# Substitutions in a nanobody against an antibiotic biosynthesis monooxygenase

Target, an antibiotic biosynthesis monooxygenase from the Bacteroidota/Chlorobiota group: MGSPLVRIVRLTLRPDAVDAFREIFEKAAPVIRSSPGCISLELWADARFPNIVTTHSRWENAEALEHYRSSPFFRQTWARTKTLFAAPPFAASHVVAG

Starting nanobody: QVQLVESGGGLVQAEGSLRLSCLVSGDTELIIFMGWYRQAPGKQREFVARIFWDGSIKYADSVRGRFTISKDNSKKTLYLQMGSLQPEDTAVYYCRLYSAGSYWGQGTQVTVSS

Backbone model:
């Protein structure tokens, strides 16, 4: 039983794209949460700039995350989401160290 | 480049109906939604109806039950069927397509007389 993996994805959206992103997330979140090995998913909005958002997700292991990220659902969702960016996204996986 | 051309506006008496059309031309990729917005004189442009890439639909509360949004992909046309029209529905109606940005039509006038 490996340590949970924490996935952080931070997006800088065009200011006029925030509502469109919220619609994408509303539709995607139930599917992501149902993915095998997904423990949790949250959407965070920056406290000052609502067009800067972060998804925080926890996964049982790296294989579970990679299975989701290689799915047709992910590819289709990400392709639409990319059209909303004002800057390159940041994404990284972490293990809990403390 | 994308162009949107609205048609179907006009003068109609209260309780009447109109059908608006929006013809989409140009190269469209990864559409997030298409929709209708309206702007009455002296007021801000407001949301009326929106249809998303997955077919789901949202309406403004003020038009729910009276207006129906639909699209015909083969004709590249978005529709707004407006029923039970009231003078408060008088506005310029705009078509919007949102993909990698926002595209707007020039608008079509709808005038509802009492």
């Amino acid at each position: 039983m490996g340590s949970p993996l924490v996935r952080i994805v931070r997006l800088t959206l065009r200011p006029d794209a925030v509502d469109a992103f919220r619609e994408i997330f509303e539709k995607a979140a139930p599917v992501i949460r149902s993915s095998p090995g997904c423990i949790s998913l949250e959407l965070w909005a920056d406290a000052r700039f609502p067009n800067i958002v972060t998804t925080h997700s926890r996964w049982e292991n790296a294989e579970a995350l990679e299975h989701y990220r290689s799915s047709p659902f992910f590819r289709q969702t990400w392709a639409r989401t990319k059209t909303l960016f004002a800057a390159p996204p940041f994404a990284a996986s972490h293990v809990v160290a403390g | 480049q994308v162009q949107l051309v609205e048609s179907g506006g006009g003068l109609v008496q209260a309780e009447g109906s109109l059908r608006l059309s929006c013809l989409v031309s140009g190269d469209t990729e990864l559409i997030i939604f298409m929709g209708w917005y309206r702007q009455a004189p002296g007021k801000q442009r407001e949301f009326v109806a929106r249809i998303f890439w997955d077919g789901s639909i949202k309406y403004a509360d003020s038009v729910r039950g009276r207006f129906t949004i639909s699209k015909d992909n083969s004709k590249k046309t978005l529709y707004l069927q407006m029923g039970s029209l009231q003078p408060e529905d008088t506005a310029v109606y705009y078509c919007r397509l949102y993909s990698a940005g926002s595209y707007w039509g020039q608008g079509t006038q709808v005038t509802v007389s009492s």

The target site comprised a loop (R14, D16, A17) and two helical stretches, D19 to K27 and A79 to L84, mixing charged and hydrophobic side chains. Numbering is sequential along each chain, not by an antibody scheme. All structures and binding effects were computed, not measured.

Every substitution was in the nanobody, and each mutant was built on and compared with the best design so far.

## 1. D54T

With D54T, predicted binding went down sharply. The CDR2 aspartate had formed a salt bridge with target K27, which neutral threonine cannot do. The mutant could not be placed reliably, so blaming the lost charge is an inference.

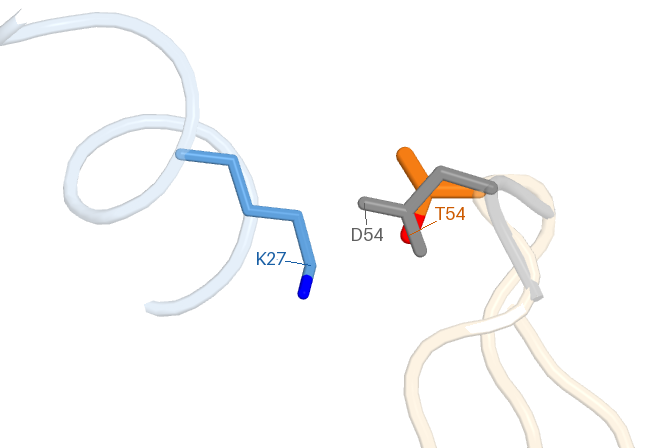
D54T overlaid on the earlier pose beside K27, with the old side chain gray, the new one orange and target residues blue. The close-ups each come from a single predicted structure, whose polar contacts are dashed; the discussion ignores those that don't recur across predictions.

## 2. S99N

The S99N variant kept about the same predicted strength. In CDR3, serine had made no lasting contact, and asparagine only grazed target R14, T83 and L84, apparently adding little. Serine stayed.

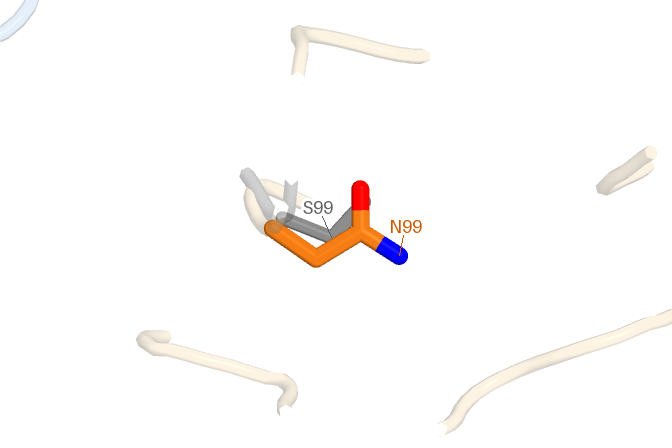
Close-up of S99N, with no target residue near enough to draw.

## 3. I32L/A100T

Introducing I32L/A100T gave a steep decline in predicted binding. CDR1's I32 had rested against target I24 and R80, while the backbone of CDR3's A100 hydrogen-bonded to target R14. No dependable complex emerged, and either substitution could have been responsible.

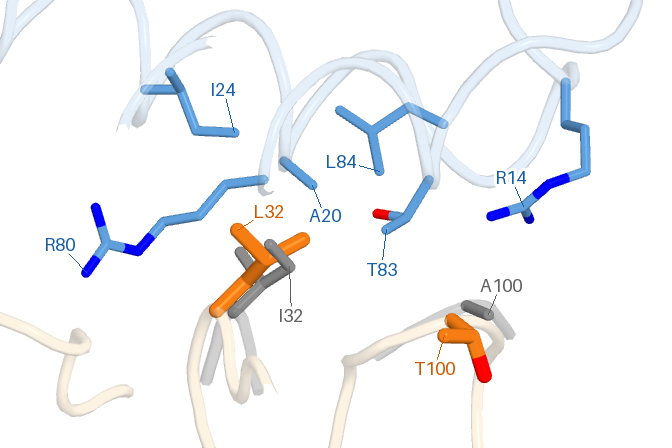
I32L/A100T with target R14, I24, R80 and T83 among the surrounding residues.

## 4. S99G

Predicted binding by the S99G variant surpassed that of the starting design. Glycine gained a backbone hydrogen bond to target R14, perhaps because its flexibility let CDR3 adjust. Nanobody K58 lost its salt bridge to target E26, and Y98 moved its packing from target L84 to D16. S99G was carried forward.

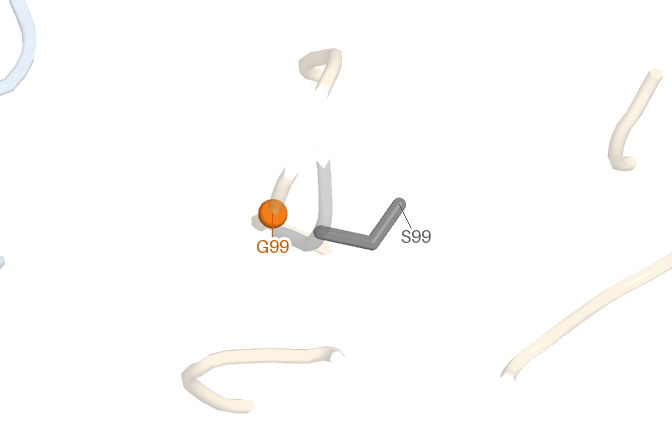
Close-up of S99G, with no target residue near enough to draw.

## 5. S56R

Binding was modelled for S56R, which hurt it badly. The CDR2 serine had hydrogen-bonded to target K27. A bulky positive group beside that lysine is a plausible problem, though there was no trustworthy pose to confirm it.

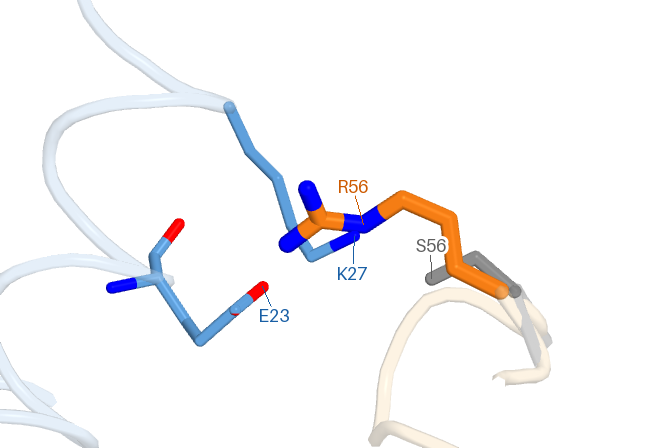
S56R overlaid on the earlier pose near target E23 and K27.

## 6. W53I/Y98N

W53I/Y98N was predicted to be highly detrimental. CDR2's W53 had lain across target I24, K27 and R80, and CDR3's Y98 had engaged R14, D16, A17 and A20. Both substitutions removed an aromatic ring, but their effects could not be separated, and the mutant's placement was uncertain.

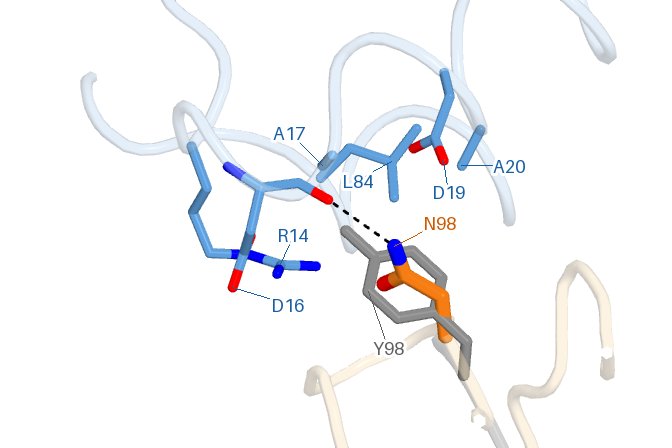
Y98N among target R14, D16, A17 and A20.

## 7. Y98R

With Y98R, predicted binding stayed about level. Arginine kept the contacts with target A17, A20 and the D16 backbone, but brought positive charge close to R14. Nanobody R50 gained a salt bridge to target E23, while L30 and W53 lost some packing. These shifts may have cancelled, and tyrosine stayed.

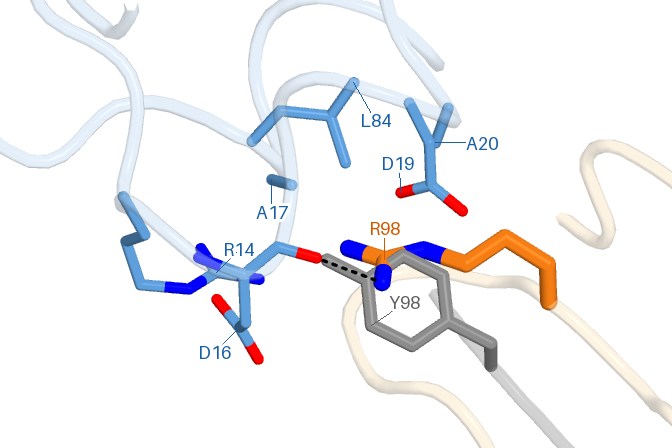
Y98R near target R14, D16, A17 and A20.

## 8. A100V

The A100V variant lost predicted strength against the best design so far. Valine reached target T83, but the backbone hydrogen bond to R14 disappeared. Branching next to the backbone may have disfavored the loop shape that bond required.

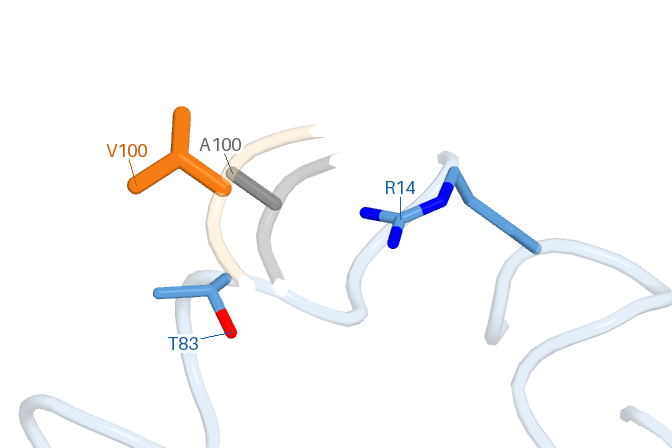
A100V with target R14 and T83.

## 9. L30G

Introducing L30G brought a decline in predicted binding. The CDR1 leucine had covered target A79, R80 and T83, whereas glycine only brushed T83. Nanobody K58 regained its salt bridge to target E26, apparently too little to offset the lost hydrophobic cover.

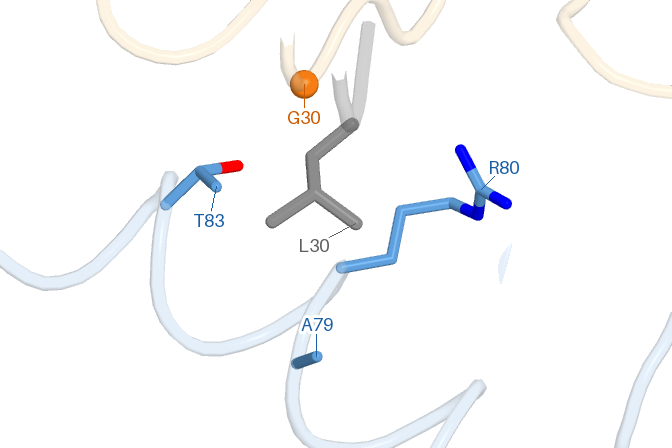
L30G beside target A79, R80 and T83.

## 10. Y98I

Predicted binding by the Y98I variant far surpassed that of the best design so far. Isoleucine gave up tyrosine's hydrogen bonds to the target loop but still sat against A17 and A20. Nanobody F33 reached target A20, and R50 formed a salt bridge with E23.

That bridge had also appeared with Y98R, without a net gain, so a compact hydrophobic fit against the two alanines is the likelier explanation. Y98I joined S99G.

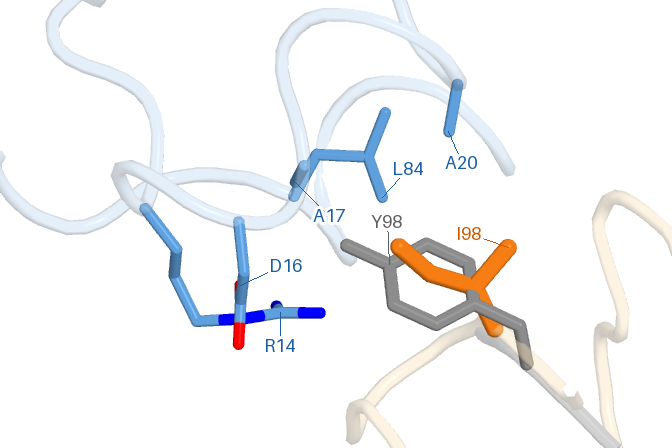
Y98I with target R14, D16, A17, A20 and L84.

## 11. I32F/I98L

Binding was modelled for I32F/I98L, which hurt it severely. I32 had contacted target A20, I24 and R80, and I98 had contacted A17 and A20. Both replacements were hydrophobic, hinting that shape mattered, but no reliable complex was found and neither was tested alone.

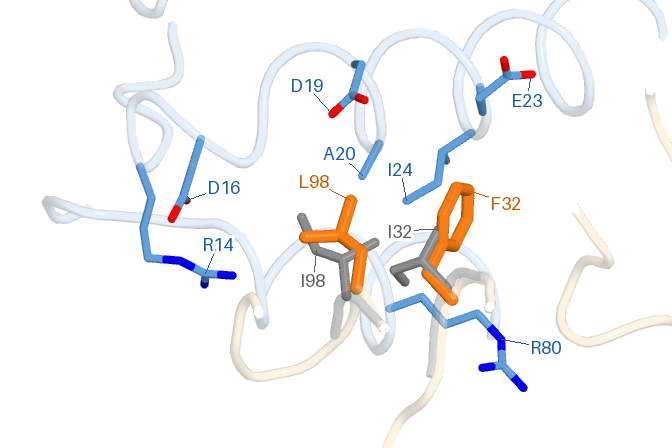
I32F/I98L overlaid on the earlier pose near target A20, I24 and R80.

## 12. I31F

I31F was predicted to be roughly neutral. The CDR1 isoleucine had only skimmed target R80. Phenylalanine hydrogen-bonded to R80 through its backbone, which needs no particular side chain, and the ring found no steady contact. Isoleucine stayed.

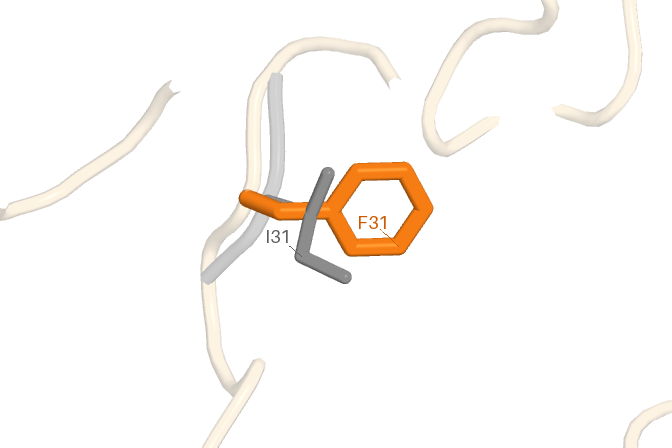
Close-up of I31F, with no target residue near enough to draw.

## 13. D54H

With D54H, predicted binding fell steeply. Histidine, like threonine, lacks the negative charge that had paired with target K27. The pose was again unreliable, but the repeat strengthened the case for that salt bridge.

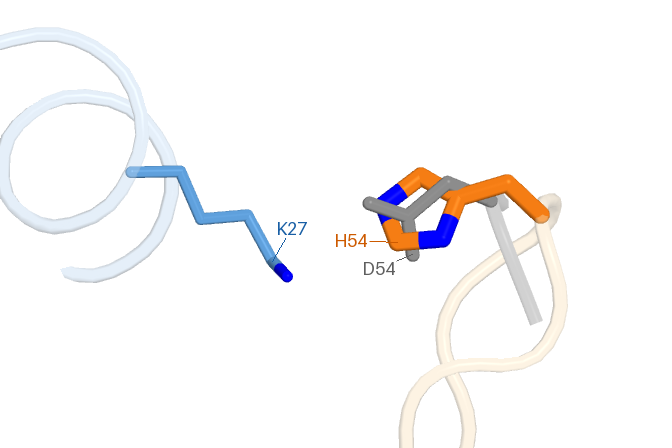
D54H overlaid on the earlier pose beside target K27.

## 14. A100K/S102N

The A100K/S102N variant gained predicted strength over the best design so far. Lysine kept the backbone hydrogen bond to target R14 and also lay against T83, a combination valine had not managed. Further along CDR3, asparagine traded serine's hydrogen bonds to target R14 and D16 for packing against D16. Neither substitution could be credited alone, and both were carried forward.

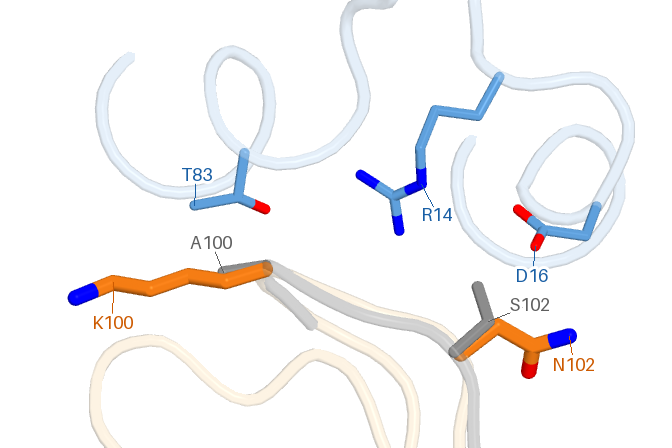
A100K/S102N with target R14, D16 and T83.

## 15. K58Y

Introducing K58Y produced a large decline in predicted binding. The CDR2 lysine had formed salt bridges with target E23 and E26. Uncharged tyrosine probably suited this acidic patch poorly, although the mutant's position remained unresolved.

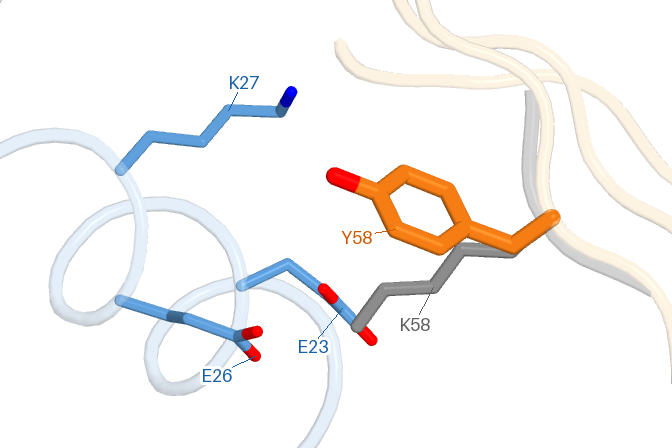
K58Y overlaid on the earlier pose near target E23, E26 and K27.

## 16. R96N

Predicted binding by the R96N variant trailed that of the best design so far. The CDR3 arginine had made a salt bridge to target D19 and a hydrogen bond to the D16 backbone. Asparagine held neither, presumably being too short and uncharged.

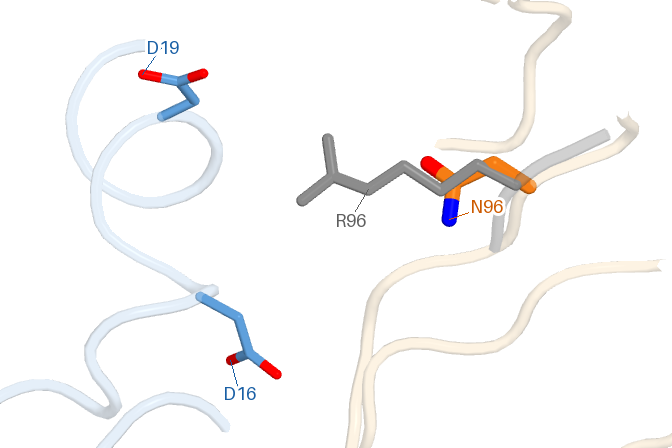
R96N with target D16 and D19.

## 17. G99Y

Binding was modelled for G99Y, which hurt it greatly. The backbone hydrogen bond to target R14 vanished, and the ring found no stable partner. Nanobody L30, I32 and I98 also lost contacts, suggesting that the bulk disturbed the surrounding fit.

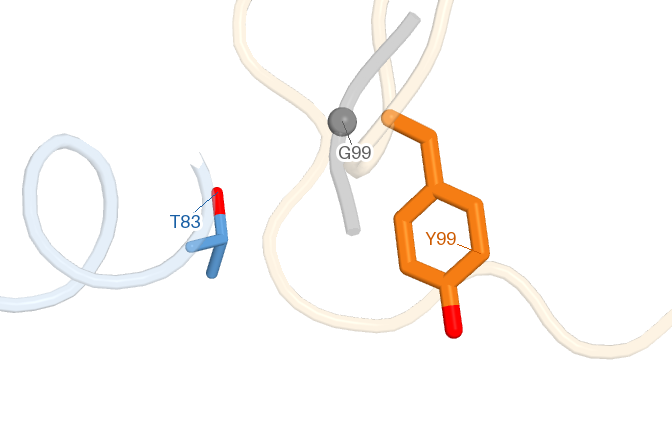
G99Y near target T83.

## 18. I98E/G99Y

I98E/G99Y was predicted to be strongly detrimental. Glutamate formed a salt bridge with target R14 and touched A20 and L84, but positions 99 and 100 both lost their backbone bonds to R14. G99Y had done great harm alone, so all that could be said of I98E was that it did not rescue the design.

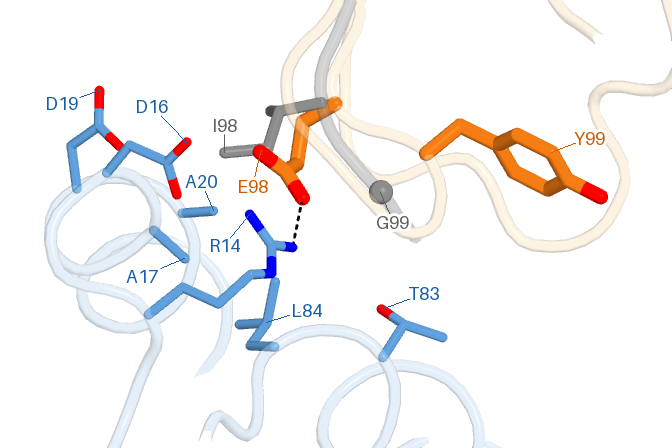
I98E/G99Y with target R14, A17, A20, T83 and L84.

## 19. D54F/K100Y

With D54F/K100Y, predicted binding dropped sharply. The pair removed the aspartate facing target K27 and the lysine contacting R14 and T83, and no credible pose resulted. Earlier results at position 54 made D54F a suspect, leaving the effect of K100Y unknown.

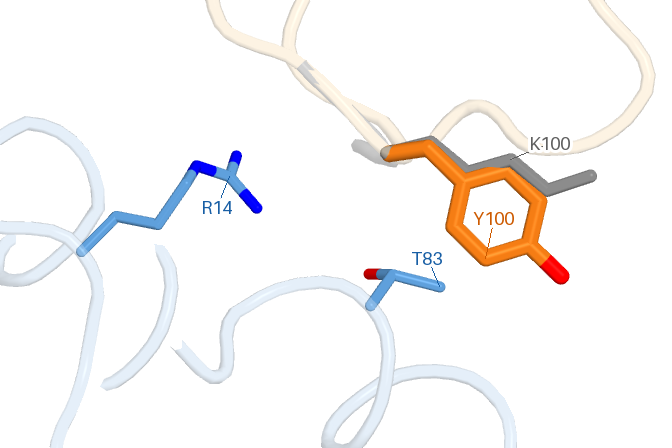
K100Y overlaid on the earlier pose near target R14 and T83.

## What this target wants from a binder

The best design overall carried Y98I/S99G/A100K/S102N, all in CDR3. It was predicted to bind far better than the starting nanobody, with a confidently modelled interface.

Final sequence: QVQLVESGGGLVQAEGSLRLSCLVSGDTELIIFMGWYRQAPGKQREFVARIFWDGSIKYADSVRGRFTISKDNSKKTLYLQMGSLQPEDTAVYYCRLIGKGNYWGQGTQVTVSS

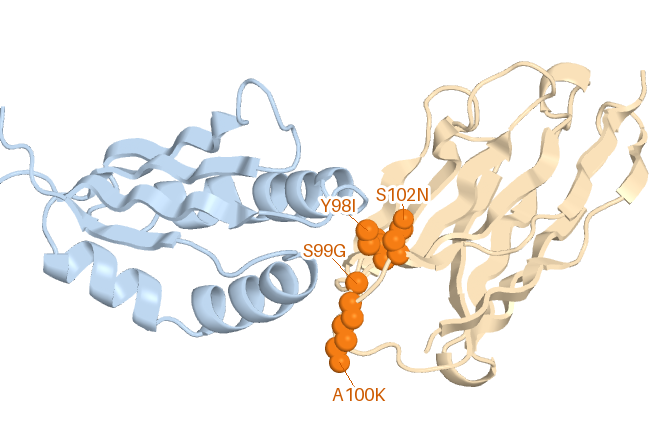
The final complex, with the target pale blue, the nanobody pale orange and the changed side chains as orange spheres.

In CDR3, the predictions favored a compact hydrophobic isoleucine at 98 against target A17 and A20, and glycine at 99, whose backbone joined that of position 100 in binding target R14. K100 and N102 were favored as a pair.

They also favored complementary charges: nanobody D54 against target K27, with the small polar S56 alongside, K58 against E23 and E26, and R96 against D19. L30 supplied useful hydrophobic cover near target R80 and T83. Nanobody I32 and W53, both against target I24 and R80, looked worth keeping, though they were changed only in double mutants.

The changes to avoid, on these predictions, were removing the charge at 54, 58 or 96, stripping the side chain from 30, and placing arginine at 56, tyrosine at 99 or valine at 100.